Side-chain replacements in a minibinder against Soj

The target was the sporulation initiation inhibitor protein Soj from Eubacteriales, a member of the ParA family of ATPases. The sequence used may represent a single domain.

Target sequence: MARIIMCGSFKGGVGKTASSWNLAYSLAEMGKRALAVDFDSQANLTTCFGIEDPAAVPVTIGHLVMNQLEDEEVPNPSEFIQSRNGVDFIPSSMMLSAVDSKQRMEMGSEKMLAGILEPLRGLYDYILNPRS

The site ran from the target's glycine-rich turn around Val14 and Gly15 along the helix ending near Met30. It was flanked by Arg3, Ile5 and Tyr126 on the target's strands, and by Thr47 on another helix. The binder was a miniprotein of 83 residues that met this surface with three helices.

Starting binder: PLSIEEEFEILRKEYIAKQKKLFRDYKNDKNITEDDLVDSLVAAADSFADKVDAVVKAFGPEGQKEQNTLLVVQLRRRVAAQN

The predicted pose of the binder on its target:
Amino acid sequence: MARIIMCGSFKGGVGKTASSWNLAYSLAEMGKRALAVDFDSQANLTTCFGIEDPAAVPVTIGHLVMNQLEDEEVPNPSEFIQSRNGVDFIPSSMMLSAVDSKQRMEMGSEKMLAGILEPLRGLYDYILNPRS
Amino acid sequence: PLSIEEEFEILRKEYIAKQKKLFRDYKNDKNITEDDLVDSLVAAADSFADKVDAVVKAFGPEGQKEQNTLLVVQLRRRVAAQN
Repeated sequence: MARIIMCGSFKGGVGKTASSWNLAYSLAEMGKRALAVDFDSQANLTTCFGIEDPAAVPVTIGHLVMNQLEDEEVPNPSEFIQSRNGVDFIPSSMMLSAVDSKQRMEMGSEKMLAGILEPLRGLYDYILNPRS
Repeated sequence: PLSIEEEFEILRKEYIAKQKKLFRDYKNDKNITEDDLVDSLVAAADSFADKVDAVVKAFGPEGQKEQNTLLVVQLRRRVAAQN
């Protein structure tokens, strides 16, 4: 089961983006399977991993949260997990802003993210999760 | 007074040096567990993040906007070069 590391914030500043990115690669250098989660609508962590146009990403964290809110089927991890240089990540985009508005009107926002990550804990040694 | 780039360079060098020490200590000391190393790496990352964010805040809103774009590119390049 993956150890969940709370590094950075949901709204993350530049420093938290950089440190989360670096920590993910440090874990990968230790030979560990690391998953970084971008939970910021500005998608700075996604851009750090080399995705030039987050708006063009077909399945992002925002889509996963929306599926949870609408009790829809969760996509296969291969549809939303991206990989760069030995580190896996879940990308974000501006779509998350619209989902955040809906999420604030509903209870259990921390349960939504936990529900998304729980099936992934068997696939990784460490998951870098934003905190609020 | 230092520029924002000079402030980041100081912070980046401090962070890289801290990480290298943590990995070196882990390799040389059998009493340091993997969980101990990861805890220390997380603490170092949080400290670095807080210091960077404080520097960005100190340079004001308009400077922050322009510098944030450059910062993401520069920090990506700088921290990717460690190890």

All structures and binding outcomes described here were computed, and none was measured.

Step 1 changed binder Tyr15 to Phe, Val38 to Phe and Asp50 to Trp, and the variant was predicted to bind more weakly than the start. Without its hydroxyl, residue 15 lost a hydrogen bond to target Asn22. Residue 38 moved from target Leu27 and Tyr126 to the strand around Arg3, and the salt bridge from binder Asp39 to that arginine disappeared. Residue 50 had no lasting contact in either form.

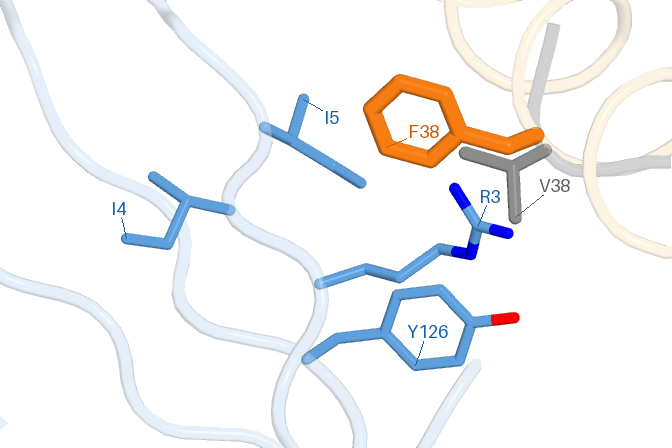
Val38 to Phe near target Arg3, Ile4, Ile5 and Tyr126, with the old binder overlaid on the new pose, the old side chain gray, the new one orange and target residues blue. Dashes in these pictures mark polar contacts in a single prediction; the discussion ignores those that don't recur across predictions.

Step 2, again from the start, tried Ala45 to Tyr, Ala49 to Asn and Asn83 to Lys, which the calculation strongly disfavored. Tyr45 and Asn49 added hydrogen bonds around target Lys16, but binder Val52 and Asp53 lost their hold on target Gly15. The larger side chains may have kept the second helix from seating against the turn.

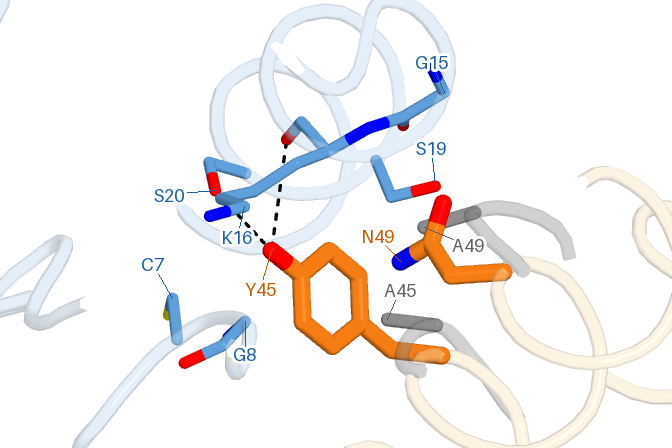
Ala45 to Tyr and Ala49 to Asn beside target Cys7, Gly15, Lys16 and Ser19.

In step 3, Arg76 to Leu and Arg77 to Lys outperformed the start in silico and gave the new running best. Arg76 had hydrogen-bonded to the backbone of target Thr47, whereas Leu76 lay against target Thr17, Ala18 and Cys48. Lys77 bonded to Thr47, which Arg77 had not. The pair plausibly put a nonpolar group among small, uncharged residues while preserving a polar link.

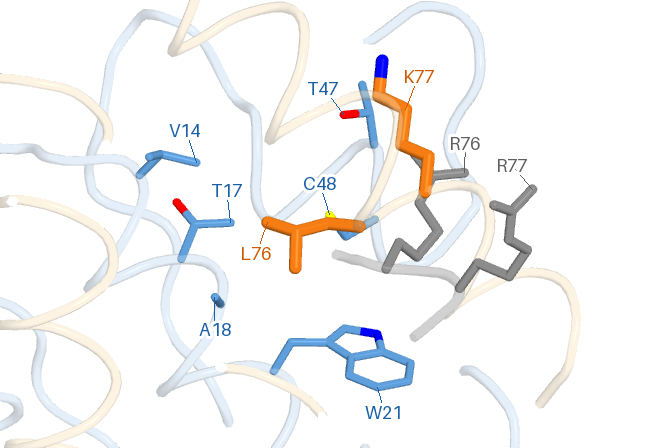
Arg76 to Leu and Arg77 to Lys with target Thr17, Ala18, Thr47 and Cys48.

Asn31 to Asp and Val42 to Ile, in step 4, were predicted to be harmless but brought no gain and were not kept. Residue 31 stayed out of the interface, and isoleucine met target Ile5 as valine had.

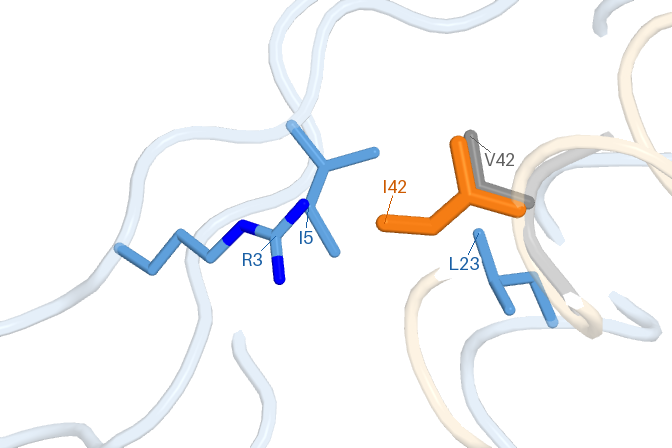
Val42 to Ile near target Arg3, Ile5 and Leu23.

Step 5 introduced Asp39 to Thr and Leu41 to Tyr, leaving predicted binding about level and the running best in place. The salt bridge to target Arg3 became a hydrogen bond. Tyr41 reached target Leu23, Ser26 and Met30 while binder Phe23 lost the latter two, so one ring may simply have taken over from another.

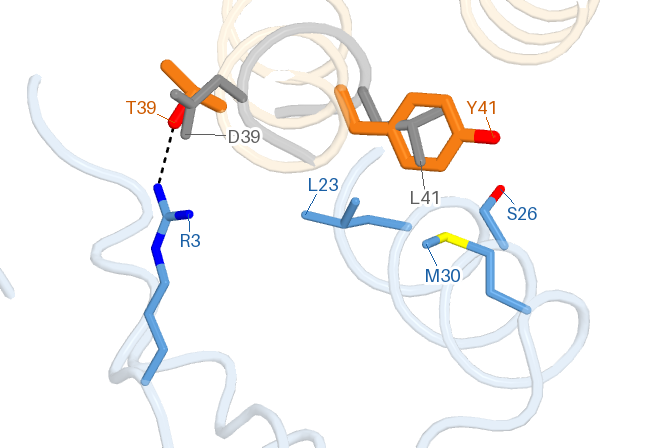
Leu41 to Tyr and Asp39 to Thr with target Arg3, Leu23, Ser26 and Met30.

Step 6 combined Phe48 to Asp, Ala49 to Gly and Asn83 to Gly, and was predicted to be very harmful. No reliable pose emerged. The original residues had touched target Ala18 and Ser19, Gly15, and Trp21, respectively. Burying a charge and loosening a helix with glycine were both possible causes.

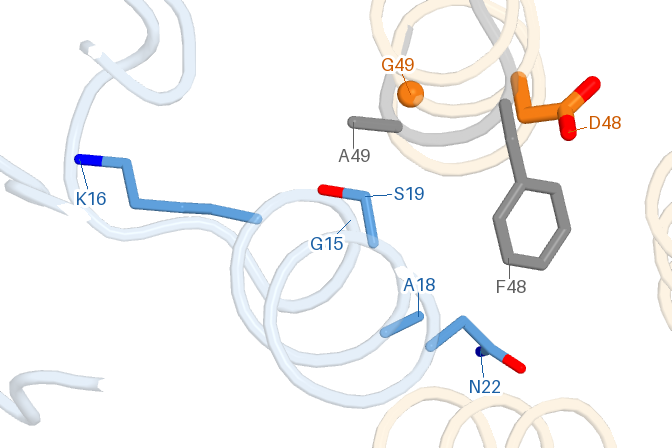
Ala49 to Gly and Phe48 to Asp, placed on the earlier pose near target Gly15, Ala18 and Ser19.

With Glu34 to Asp, Leu41 to Phe and Phe48 to Leu, step 7 underperformed in silico. Asp34 kept the salt bridge to target Lys32, and Phe41 reached target Ser26 and Met30. Leu48, however, only grazed the helix where phenylalanine had covered target Ala18 and Ser19, suggesting that the broad ring fitted better.

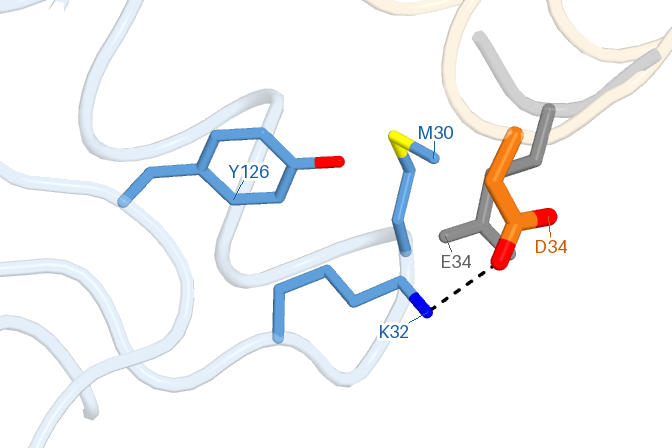
Glu34 to Asp beside target Met30, Lys32 and Tyr126.

Step 8 made the replacements Phe23 to Leu, Asp39 to Pro and Asn83 to Leu, and predicted binding weakened. Residue 23 slid from target Ser26 toward Glu29. Pro39 gave up the salt bridge to target Arg3 and, lacking a backbone NH, may have strained its helix. Leu83's added contact with target Tyr25 apparently did not compensate.

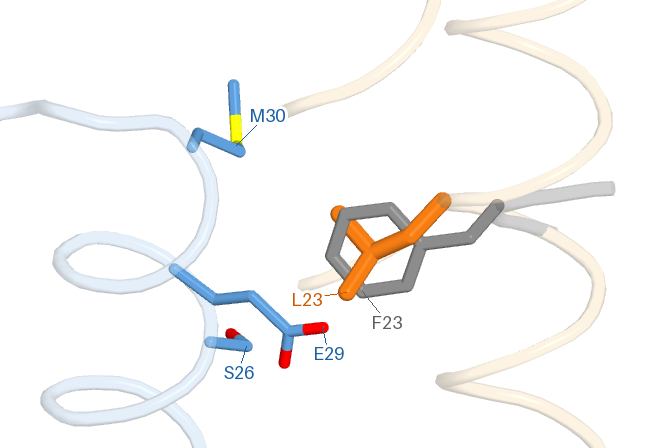
Phe23 to Leu near target Ser26, Glu29 and Met30.

Step 9 joined Lys20 to Met with the reversions Leu76 to Arg and Lys77 to Arg, and was disfavored by the calculation. The pose shifted, residue 76 left target Thr17 and Ala18, and residue 77 released target Thr47. Since residue 20 made no stable contact either way, this supported the value of the pair from step 3 without separating its members.

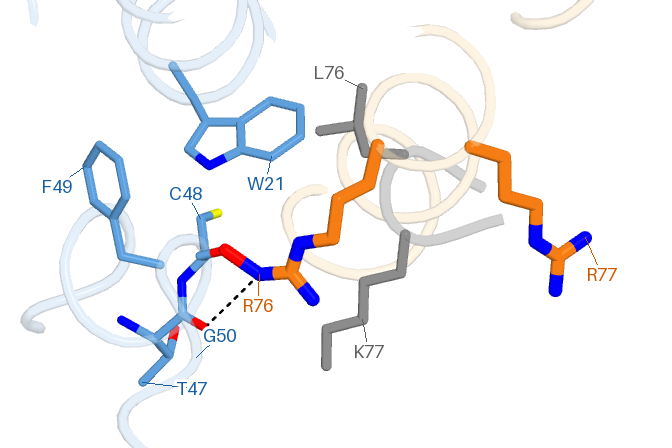
Leu76 to Arg and Lys77 to Arg near target Trp21, Thr47 and Cys48, with the old binder overlaid on the new pose.

After Glu34 to Tyr and Val56 to Leu in step 10, the binder was predicted to bind much more weakly. Tyr34 hydrogen-bonded to target Tyr126 and Leu56 leaned on target Val14, but the salt bridge to target Lys32 was gone. Lost charge pairing, or extra bulk at both ends of the second helix, could have been responsible.

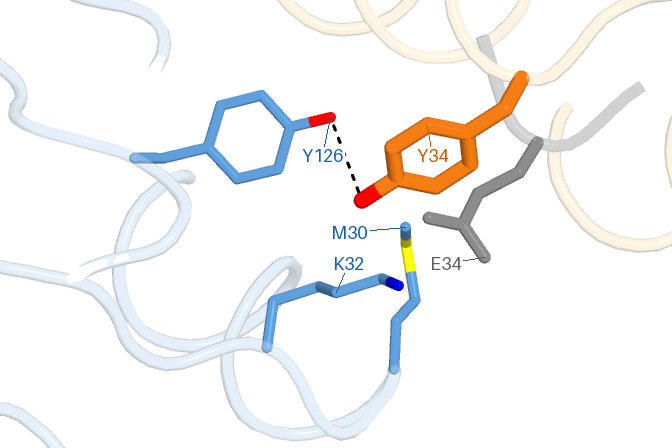
Glu34 to Tyr among target Met30, Lys32 and Tyr126.

Step 11, comprising Glu34 to Lys, Leu76 to Val and Lys77 to Thr, underperformed badly in silico. The binder could not be placed with confidence. Lys34 would have faced the like charge of target Lys32, and the shorter, beta-branched residues may have fallen short of target Thr17, Thr47 and Cys48.

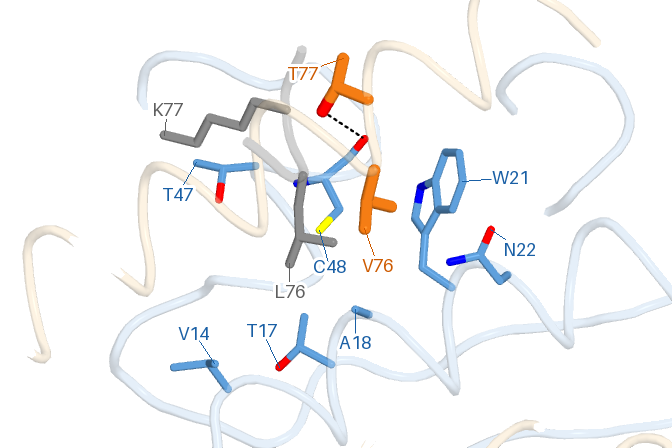
Leu76 to Val and Lys77 to Thr with target Thr17, Ala18, Thr47 and Cys48.

In step 12, Glu34 to Asp, Val38 to Trp and Asp39 to Ser were predicted to be harmful. The salt bridges from residues 34 and 39 to target Lys32 and Arg3 both vanished. Trp38 lay against target Arg3 and Tyr126, perhaps too large for valine's place beside target Leu27 and Met30.

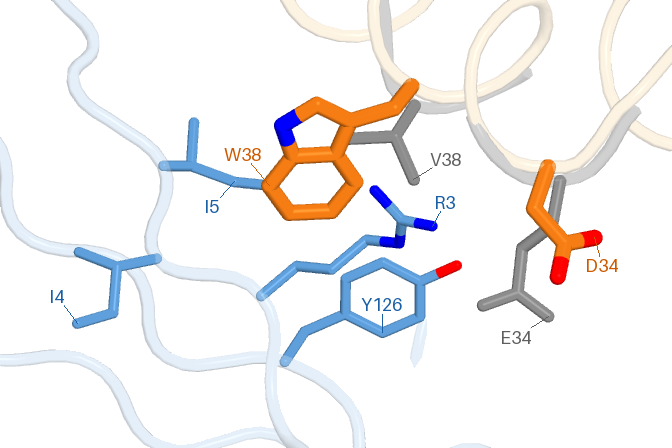
Val38 to Trp and Glu34 to Asp near target Arg3, Ile5 and Tyr126, with the old binder overlaid on the new pose.

Step 13 tried Val72 to Asn, Val73 to Trp and Lys77 to Arg, a set the calculation disfavored. Polar Asn72 only brushed target Val14, where valine had made a nonpolar match. Trp73 moved onto target Thr47 and Cys48, while Arg77 again failed to bond to Thr47.

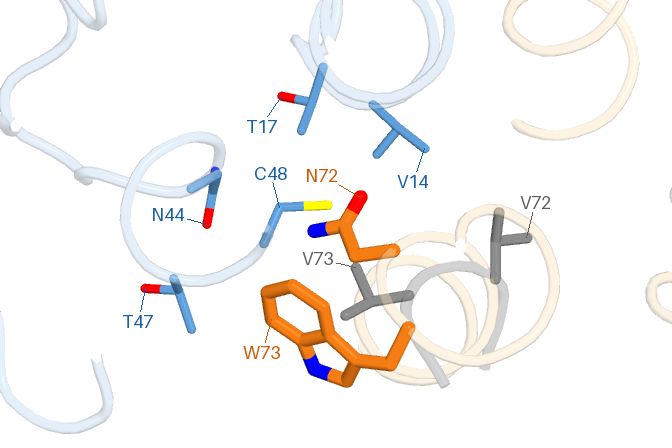
Val73 to Trp and Val72 to Asn near target Val14, Asn44, Thr47 and Cys48, with the old binder overlaid on the new pose.

Phe23 to Ser and Ala49 to Asn lowered predicted affinity in step 14. Serine lost the ring's contacts with target Ser26 and Met30. Asn49 gained hydrogen bonds to target Lys16 and Ser19, but binder Val38 and Ala45 lost nonpolar contacts with that same target helix, which may have been a poor trade.

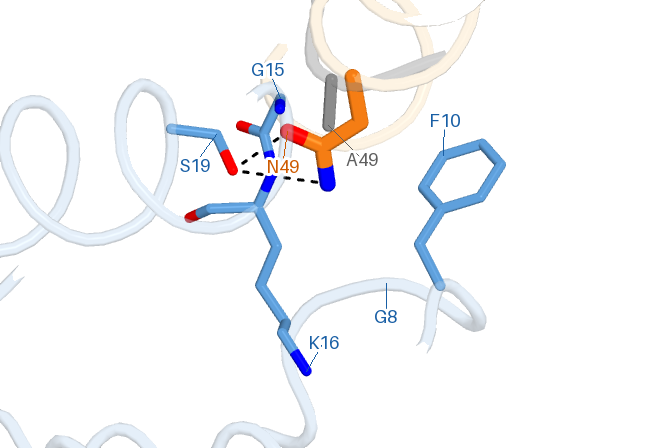
Ala49 to Asn beside target Phe10, Gly15, Lys16 and Ser19.

Step 15 added Val42 to Ile, Ala45 to Lys and Asn68 to Met to the design from step 3. It was predicted to bind more tightly and became the running best. Where alanine had touched only target Leu23, Lys45 also extended along target Ser19 and Cys7 and hydrogen-bonded to the Cys7 backbone, a role suited to a flexible chain with a polar tip. Met68 gave exposed target Val14 a nonpolar partner that Asn68 had not. Ile42 stayed on target Ile5 and had been part of a neutral step, so the other two replacements seemed the likelier contributors.

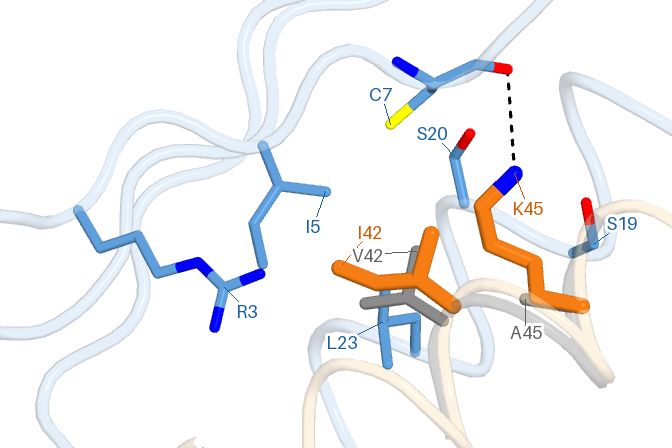
Ala45 to Lys and Val42 to Ile with target Ile5, Cys7, Ser19 and Leu23.

Step 16 brought Glu66 to Arg, Thr69 to Ser and Gln82 to Glu, and was strongly disfavored by the calculation. The pose moved, residue 69 left target Thr17, and binder Lys65 and Leu70 came away from target Val14 and Cys48. Threonine's methyl group may have helped seat the third helix, though the charge changes could also have mattered.

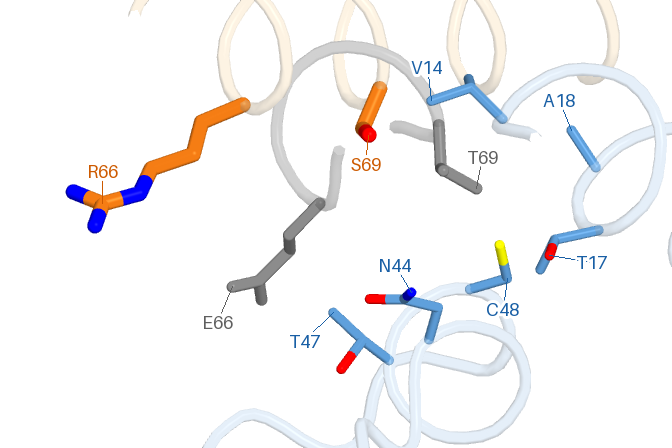
Thr69 to Ser and Glu66 to Arg near target Val14, Thr17, Asn44 and Thr47.

Lys45 to Ala and Lys65 to Pro, in step 17, underperformed the running best in silico. Alanine lost the contacts with target Cys7 and Leu23, and proline scarcely reached target Val14. This was consistent with a useful Lys45, but a proline in the helix could equally have explained it.

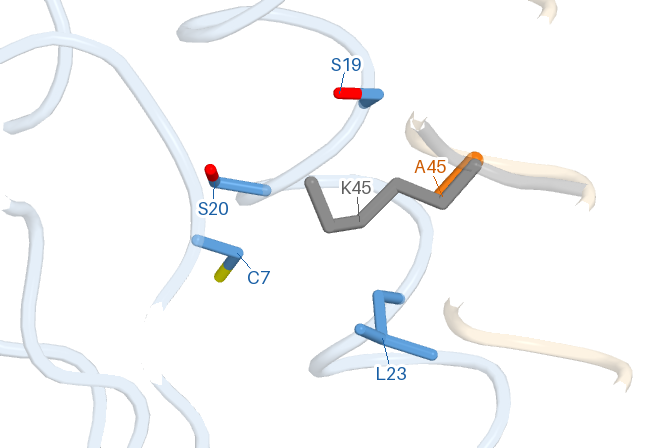
Lys45 to Ala beside target Cys7, Ser19, Ser20 and Leu23.

Step 18 combined Lys65 to Pro, Thr69 to Ser and Leu70 to Lys, and predicted binding fell sharply. These positions lost target Val14, Thr17 and Cys48, respectively, and binder Val72 and Val73 left target Ala18. The third helix's contact face appeared broadly disrupted.

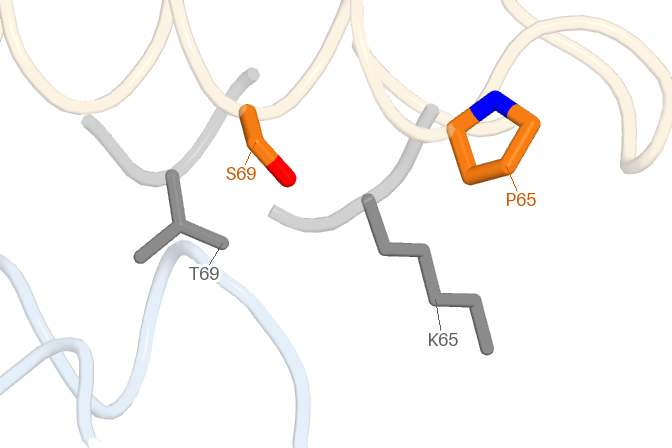
Thr69 to Ser and Lys65 to Pro, with the old binder overlaid on the new pose and no target residue near enough to draw.

In step 19, Phe23 to Leu, Leu37 to Arg and Leu70 to Lys were predicted to be harmful. Leu23 and Arg37 still touched target Met30, and binder Lys27 gained a salt bridge to target Glu29. Lys70 again lost target Cys48, suggesting that a charged residue suited this spot poorly.

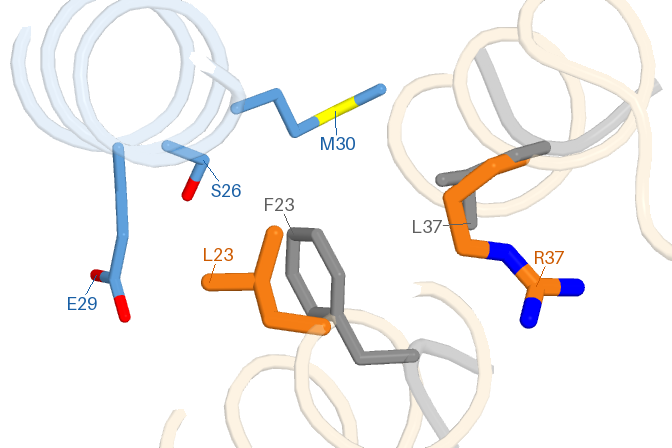
Phe23 to Leu and Leu37 to Arg near target Ser26, Glu29 and Met30.

The best design overall came from step 15 and carried Val42 to Ile, Ala45 to Lys, Asn68 to Met, Arg76 to Leu and Arg77 to Lys. It was predicted to bind far more tightly than the start, with a confidently modelled interface.

Final binder: PLSIEEEFEILRKEYIAKQKKLFRDYKNDKNITEDDLVDSLIAAKDSFADKVDAVVKAFGPEGQKEQMTLLVVQLLKRVAAQN

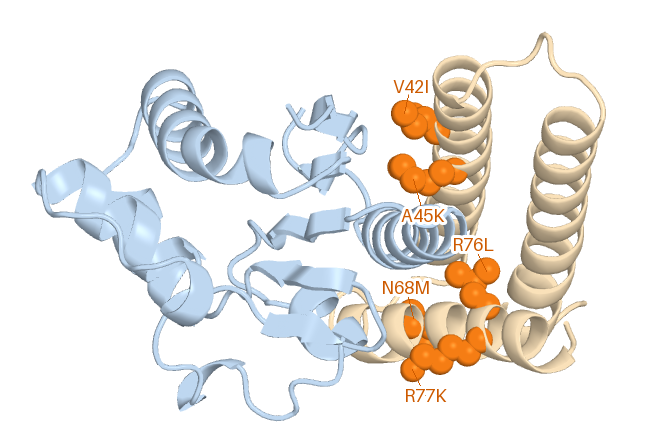
The final complex, with the target pale blue, the binder pale orange and side chains that differ from the start as orange spheres.

The predictions favored a largely nonpolar third helix, with Met68 on target Val14, Thr69 on target Thr17, Leu70 on target Cys48, and Val72 and Val73 over target Ala18. They also favored Leu76 and Lys77, which ended up against target Asn22 and Trp21. In the second helix, the preferred pattern was a long Lys45 reaching target Cys7, an aromatic Phe48 on target Ser19, a small Ala49 at the glycine-rich turn, and compact aliphatic residues at 38 and 42. Binder Glu34, Asp35 and Asp39 paired with target Lys32 and Arg3, although threonine at 39 was tolerated in one combination. On the first helix, Tyr15 and Gln19 hydrogen-bonded to target Asn22, and Phe23 covered target Met30.

The calculation disfavored variants with aromatics at binder position 38, asparagine at 49, no acid at 34, no ring at 23 or 48, serine at 69, lysine at 70, or proline in a contacting helix. Because every step changed several residues, each of these preferences was inferred from combinations rather than tested alone.